Biochemist: The target is an amino acid ABC transporter substrate-binding protein from Actinomycetes, and the binder is a 69-residue minibinder.

Target sequence: MSHRARAAIAASLIVGLGLAGCGVRPADVDGTLATVEDSGVLRAGVSENPPWSSISGAEPTGSEVTLIERFAARHGAEVEWRAGTEEVLVDALHAGSLDVVVGGLTDATPWLDDAAVSDVYTEVVSPTGETEKHVMLTRAGENGLLMELETFLREEVDG

Starting design: FEIYERLADQVQDPDLAGKARRAVRRLKRDPTARNRAIFRSALQYFIVKSERQGSPDIYIFREMYRLAQ

Predicted complex (target, then binder):
Amino acid sequence: MSHRARAAIAASLIVGLGLAGCGVRPADVDGTLATVEDSGVLRAGVSENPPWSSISGAEPTGSEVTLIERFAARHGAEVEWRAGTEEVLVDALHAGSLDVVVGGLTDATPWLDDAAVSDVYTEVVSPTGETEKHVMLTRAGENGLLMELETFLREEVDG
Amino acid sequence: FEIYERLADQVQDPDLAGKARRAVRRLKRDPTARNRAIFRSALQYFIVKSERQGSPDIYIFREMYRLAQ
Repeated sequence: MSHRARAAIAASLIVGLGLAGCGVRPADVDGTLATVEDSGVLRAGVSENPPWSSISGAEPTGSEVTLIERFAARHGAEVEWRAGTEEVLVDALHAGSLDVVVGGLTDATPWLDDAAVSDVYTEVVSPTGETEKHVMLTRAGENGLLMELETFLREEVDG
Repeated sequence: FEIYERLADQVQDPDLAGKARRAVRRLKRDPTARNRAIFRSALQYFIVKSERQGSPDIYIFREMYRLAQ
């Protein structure tokens, strides 16, 4: 019975663990995610691009419409959709009247300088054999919202 | 802005490099207080992404973030 011989560990160095300091989550400059959660409304733009999105009916449909509705529901929100052309929707995103824009956009979209772009959340092979890498857009500066969207999309697609 | 451009050019991950160059370009065009806040938020995003990837790019983005304070 040797109850006293426990070697005292004299690790005397104050090893600075990776002090994350702060900033674990990127800031939303305009507080978009908090506003969505507080109001219960996510404002989303949608353009025509089946099967990702269709605006030909009374309400938007498509795989990206379903994804955004599920994302909003995770945050206690319903989606208020605005249908339009990509340019009109990106202008609205920049002006702060929309929170997210979808419509089968790819990493080749011309809007990369006008908005924040998500990670590629899925890849498909086009009829010509080229890989299409699909993304969604958020307002520049709302990187907390963007990161939450990316985490959600990864879970839904990989999951 | 030249220092930010040089640092962005050192980023190894091609996706983050493109995003970083766009973020620097946006700030350079219109360096208002708001656009500086947008830039700092983008750098926080790049830091988190680099950390999750275990990428040495994190040191580039941390330096950019330090300079942007």

How does this design sit on the target?

Structural biologist: Every structure and outcome here is a computed prediction, and nothing has been measured. The binder's third helix supplies most of the interface. Its S41 hydrogen-bonds to target N143 and the backbone of A27 and G141, while its Y45 lies against target P26, N143, L146, M147 and E150. On either side, binder R34 forms a salt bridge with target D30, and binder K49 with D119 and E150. From the second helix, binder K19 and R25 pair with target D119 and D113, respectively.

Biochemist: What happens with R to D at binder position 34?

Structural biologist: This candidate scores below the starting design, which remains the parent sequence. Aspartate gives up the salt bridge to target D30 and finds no lasting contact. Losing that pair probably costs more than is saved by removing a positive charge near target R139.

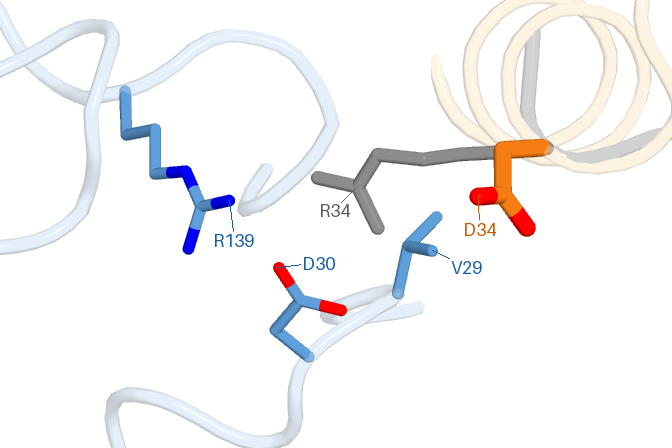
R to D at position 34, with the old side chain in gray, the new one in orange and target V29, D30 and R139 in blue. Dashes in these pictures mark polar contacts in a single prediction; a bond that most other predictions lack is treated as absent in the text.

Biochemist: And E to R at position 51?

Structural biologist: It scores about level with the parent sequence and is not kept. The glutamate, on the third helix, has no stable partner, and arginine only grazes target V24. Binder I38 also loses its contact with target V29.

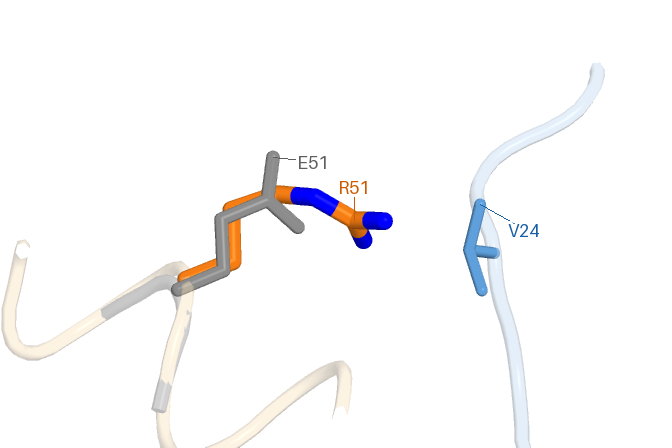
E to R at position 51, with target V24.

Biochemist: What about Q to E at position 44?

Structural biologist: The mutation is predicted to strengthen binding, and this candidate becomes the parent sequence. Like glutamine, glutamate rests on target P26 and hydrogen-bonds to the backbone of A27, but it also reaches V24. A snugger fit of the third helix against this target loop may explain the gain, since the new charge forms no salt bridge.

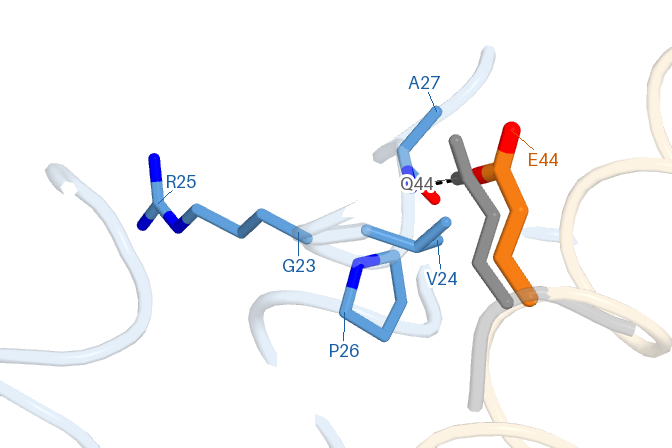
Q to E at position 44, with target V24, P26 and A27.

Biochemist: How does R to A at position 34 fare?

Structural biologist: It is predicted to weaken binding and is dropped. The bridge to target D30 disappears, as does the contact of binder I38 with target V29. Because neutral alanine and acidic aspartate both do worse, the likely common cause is the missing arginine bridge.

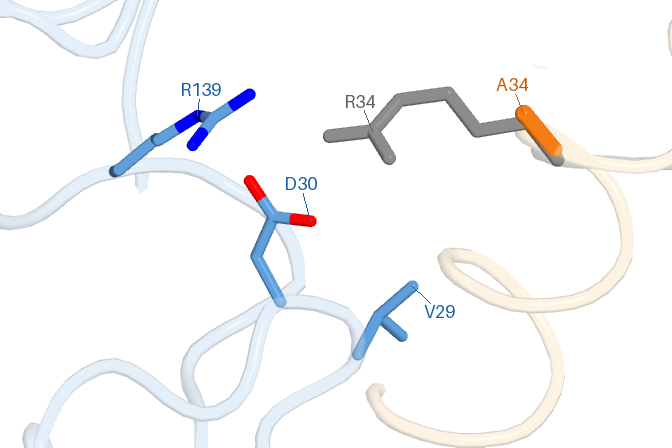
R to A at position 34, with target V29, D30 and R139.

Biochemist: What does E to D at position 2 do?

Structural biologist: This candidate scores above the parent sequence and replaces it. The side chain, in the first helix, shortens by one carbon and keeps its charge. Neither version has a steady hold on the target, so the contacts don't explain the gain.

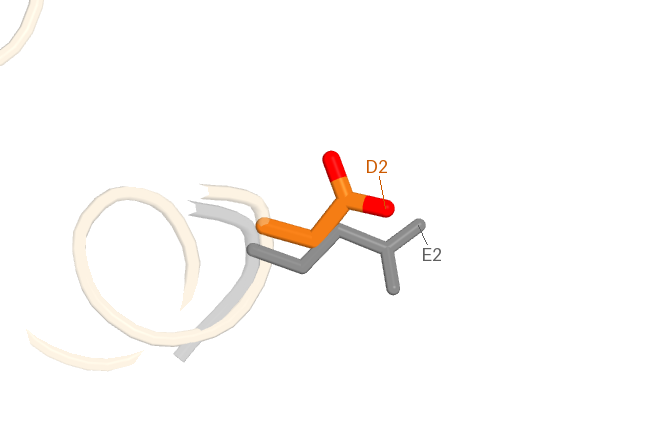
E to D at position 2, with no target residue close enough to draw.

Biochemist: And F to M at position 1?

Structural biologist: It is predicted to strengthen binding, so M1 joins D2 and E44 in the parent sequence. A flexible side chain replaces an aromatic ring at the binder's N-terminus. Neither engages the target consistently, leaving the reason unclear.

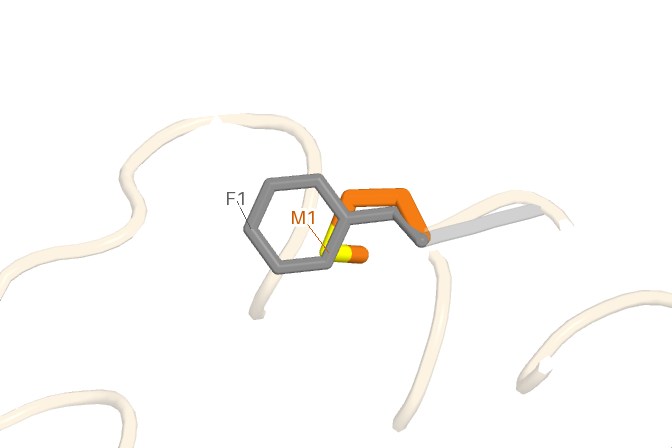
F to M at position 1, with no target residue close enough to draw.

Biochemist: What comes of S to Q at position 41?

Structural biologist: That candidate scores far below the parent sequence and is discarded. Glutamine keeps the hydrogen bond to the backbone of target A27 and touches V29, but loses the bond to G141 and now bonds to N143 through backbone. Binder E44 also loses its grip on target P26 and A27. Small serine seems suited to linking two target loops at close range, whereas a longer side chain probably disturbs the surrounding fit.

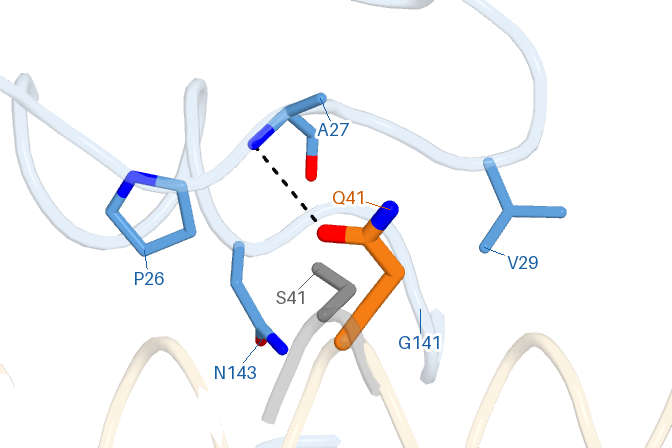
S to Q at position 41, with target A27, V29, G141 and N143.

Biochemist: How about K to E at position 49?

Structural biologist: Predicted binding is about unchanged, and the parent sequence stays. Lysine's bridges to target D119 and E150 and its contact with M147 vanish, leaving glutamate near two acids. However, position 49 no longer puts a like charge beside target R154, and binder R52 now leans on R154 despite their shared charge. These shifts may compensate, or the bridges may contribute little.

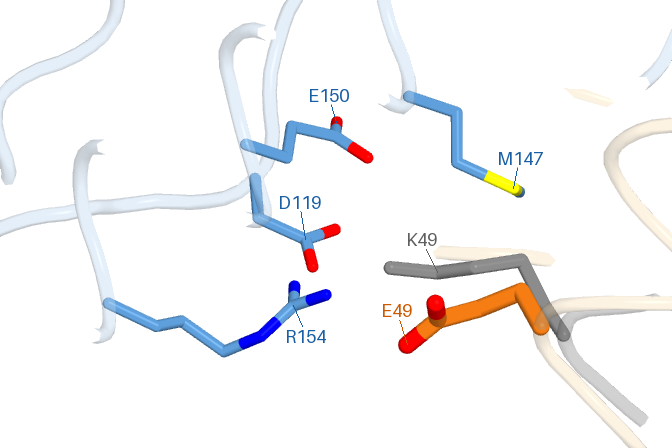
K to E at position 49, with target D119, M147, E150 and R154.

Biochemist: And K to I at position 19?

Structural biologist: This mutation is predicted to weaken binding, so lysine stays. Isoleucine cannot form the salt bridge to target D119 and gains no other partner, which plausibly loosens the second helix's hold.

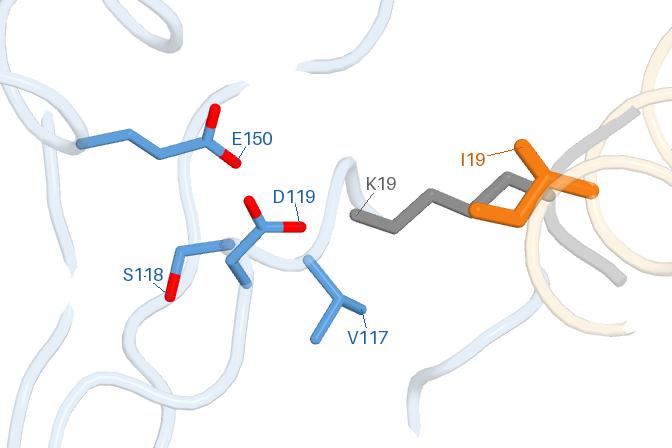
K to I at position 19, with target V117, S118 and D119.

Biochemist: What happens with V to W at position 48?

Structural biologist: It roughly ties with the parent sequence and is set aside. Both residues reach from the third helix to target P26 and M147. With the larger ring, binder Y45 and K49 lose contact with M147, and binder S41 no longer nestles against target A27. The bulk appears to rearrange the packing without improving it.

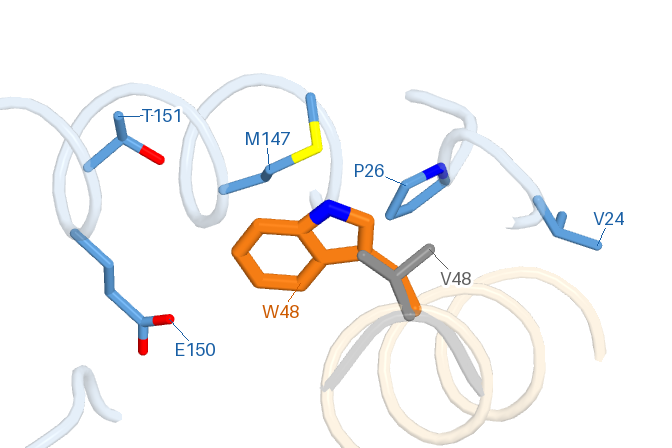
V to W at position 48, with the old binder laid onto the new pose beside target P26 and M147.

Biochemist: What about R to I at position 29?

Structural biologist: The candidate scores about the same and is not adopted. At this second-helix position, neither the charged side chain nor the branched hydrophobic one makes a persistent target contact.

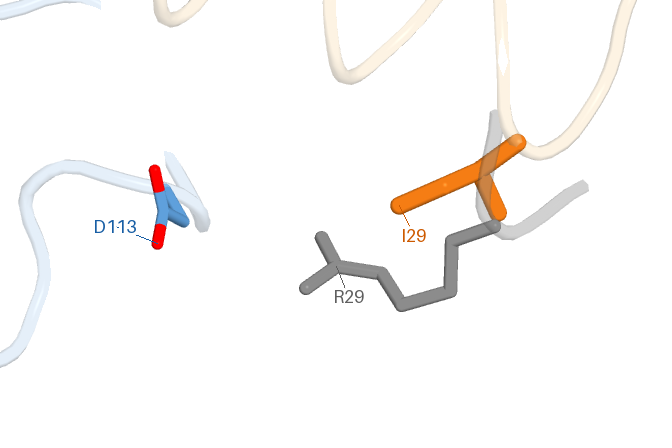
R to I at position 29, with target D113.

Biochemist: And R to W at position 29?

Structural biologist: Predicted binding again holds level, leaving the parent sequence in place. Even a large aromatic ring finds no target surface to settle on from here.

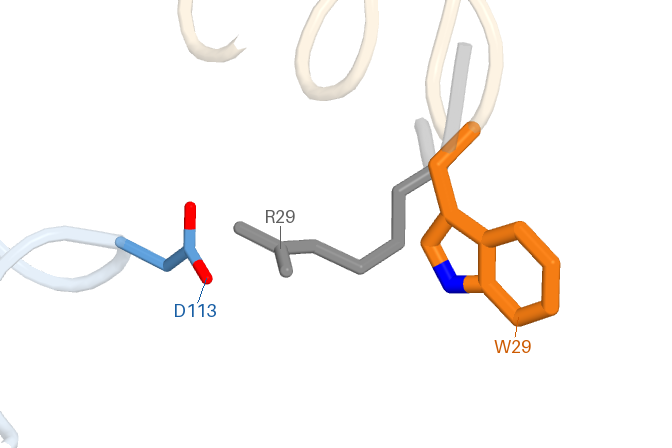
R to W at position 29, with target D113.

Biochemist: How does R to E at position 29 compare?

Structural biologist: It scores on a par with the parent sequence, so arginine remains. Glutamate has no regular partner either, although binder K19 gains a hydrogen bond to the backbone of target V117. Position 29 seems tolerant of both charge and shape.

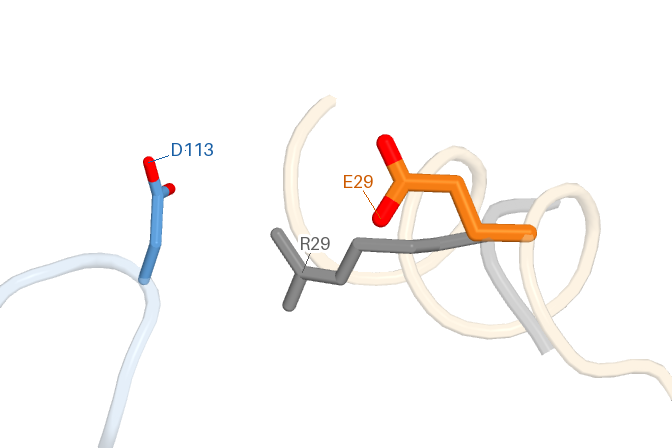
R to E at position 29, with target D113.

Biochemist: What does Y to W at position 45 do?

Structural biologist: This candidate scores below the parent sequence and is dropped. Tryptophan covers the same target residues but lacks tyrosine's hydroxyl, and the hydrogen bond to target E150 is lost. Binder V48 and K49 also come away from target M147. The missing bond, the larger ring or both could be responsible.

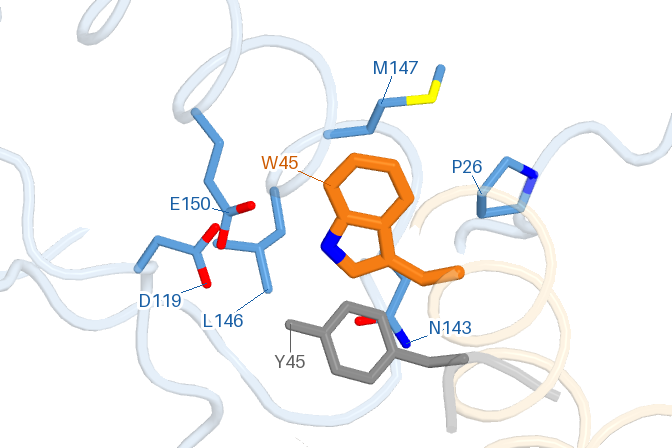
Y to W at position 45, with target P26, N143, L146, M147 and E150.

Biochemist: And K to W at position 19?

Structural biologist: It scores about even with the parent sequence and is not carried forward. Tryptophan trades the bridge to target D119 for packing against N143 and L146, while binder R22 and I38 lose their packing against target D113 and A140, respectively. The ring's new contacts may make up for the bridge, a compensation isoleucine does not offer.

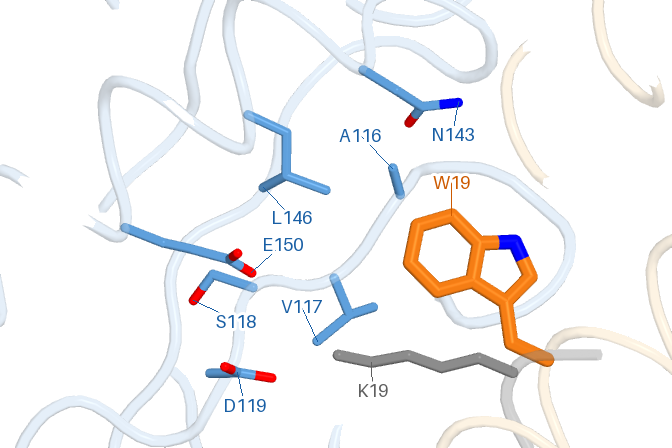
K to W at position 19, with target D119, N143 and L146.

Biochemist: How about V to A at position 48?

Structural biologist: Predicted binding hardly moves, and valine stays. Alanine still meets target M147 but no longer reaches P26. Together with the tryptophan candidate, this suggests that size matters little here.

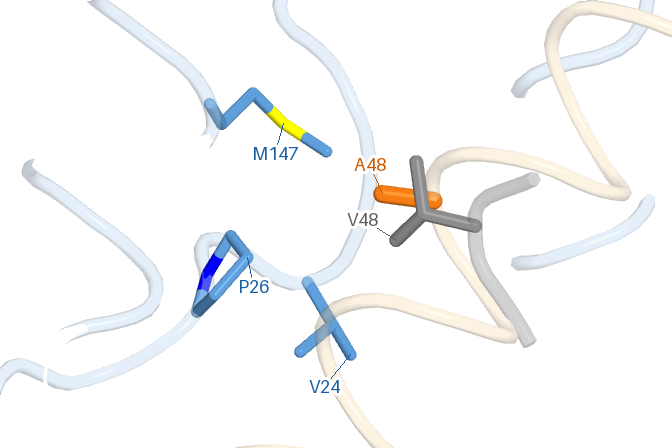
V to A at position 48, with target V24, P26 and M147.

Biochemist: What comes of I to V at position 38?

Structural biologist: The two score about alike, so the parent sequence stands. Valine is one carbon smaller, yet from the third helix it still lies against target A140 and G141, which apparently suffices.

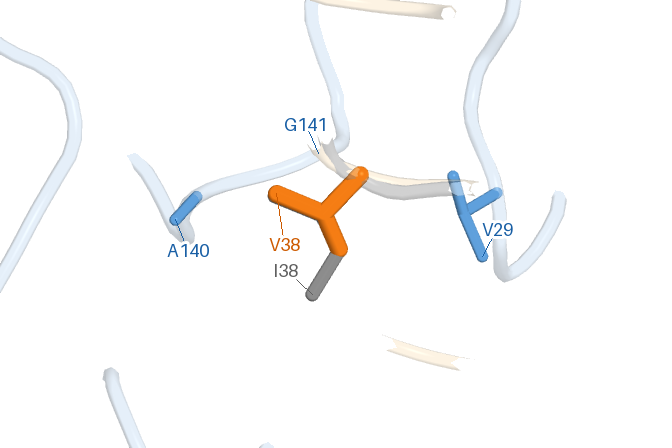
I to V at position 38, with target V29, A140 and G141.

Biochemist: And D to R at position 15?

Structural biologist: This mutation is predicted to be roughly neutral and is not kept. It removes a second-helix negative charge near target D119, but arginine forms no bridge in return. Elsewhere, binder K19 gains a bond to the backbone of target V117, and binder S41 loses its packing against target A27.

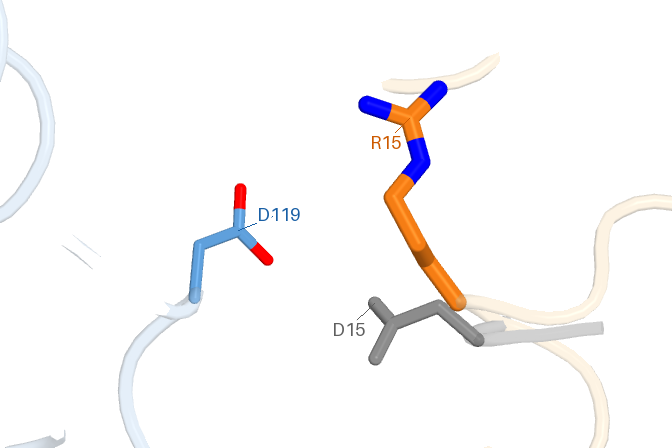
D to R at position 15, with target D119.

Biochemist: What about E to Q at position 51?

Structural biologist: It scores much like the parent sequence, which is retained. Glutamate here only brushes target A20, and glutamine brushes target L19 and A20. Such glancing contacts probably count for little, with or without the charge.

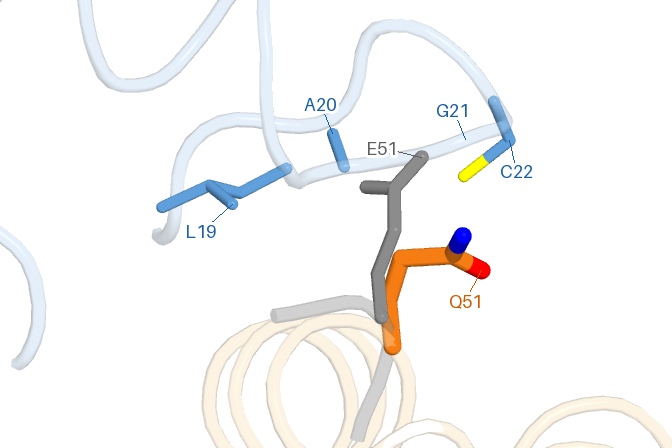
E to Q at position 51, with target L19 and A20.

Biochemist: Which design comes out best overall?

Structural biologist: The one combining Q to E at position 44, E to D at position 2 and F to M at position 1. It scores far above the starting design, and its interface is predicted with confidence.

Its sequence is: MDIYERLADQVQDPDLAGKARRAVRRLKRDPTARNRAIFRSALEYFIVKSERQGSPDIYIFREMYRLAQ

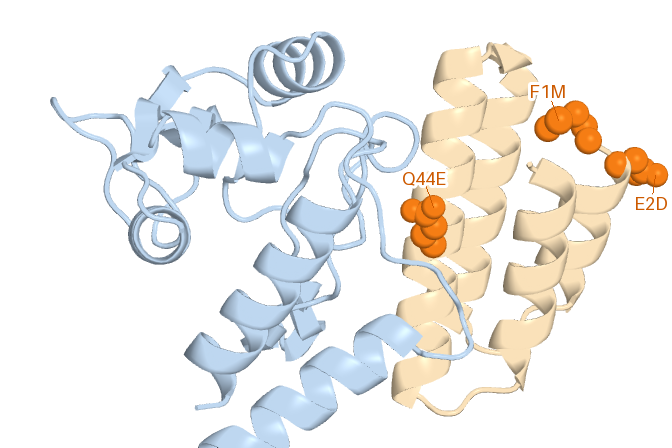
The whole final complex, with the target in pale blue, the binder in pale orange and the side chains that differ from the start as orange spheres.

Biochemist: So what does this target want from a binder?

Structural biologist: The predictions favor a helix lying across the target's loop at V24 to D30 and its helix at N143 to E150. On the binder, they favor a small serine at 41 to bond with target A27, G141 and N143, glutamate at 44 against target V24 and P26, and tyrosine at 45 to cover the patch around target M147 while bonding to E150. On the flanks, they favor arginine at 34 for target D30 and lysine at 19 for target D119, though tryptophan at 19 does about as well. Binder M1 and D2 are also preferred, for reasons the contacts don't reveal.

Binder positions 15, 29, 38, 48, 49 and 51 tolerate the substitutions tried, so a salt bridge in a model is not always essential. The changes to avoid, all predicted to weaken binding, are aspartate or alanine at 34, isoleucine at 19, tryptophan at 45 and, above all, the longer glutamine at 41.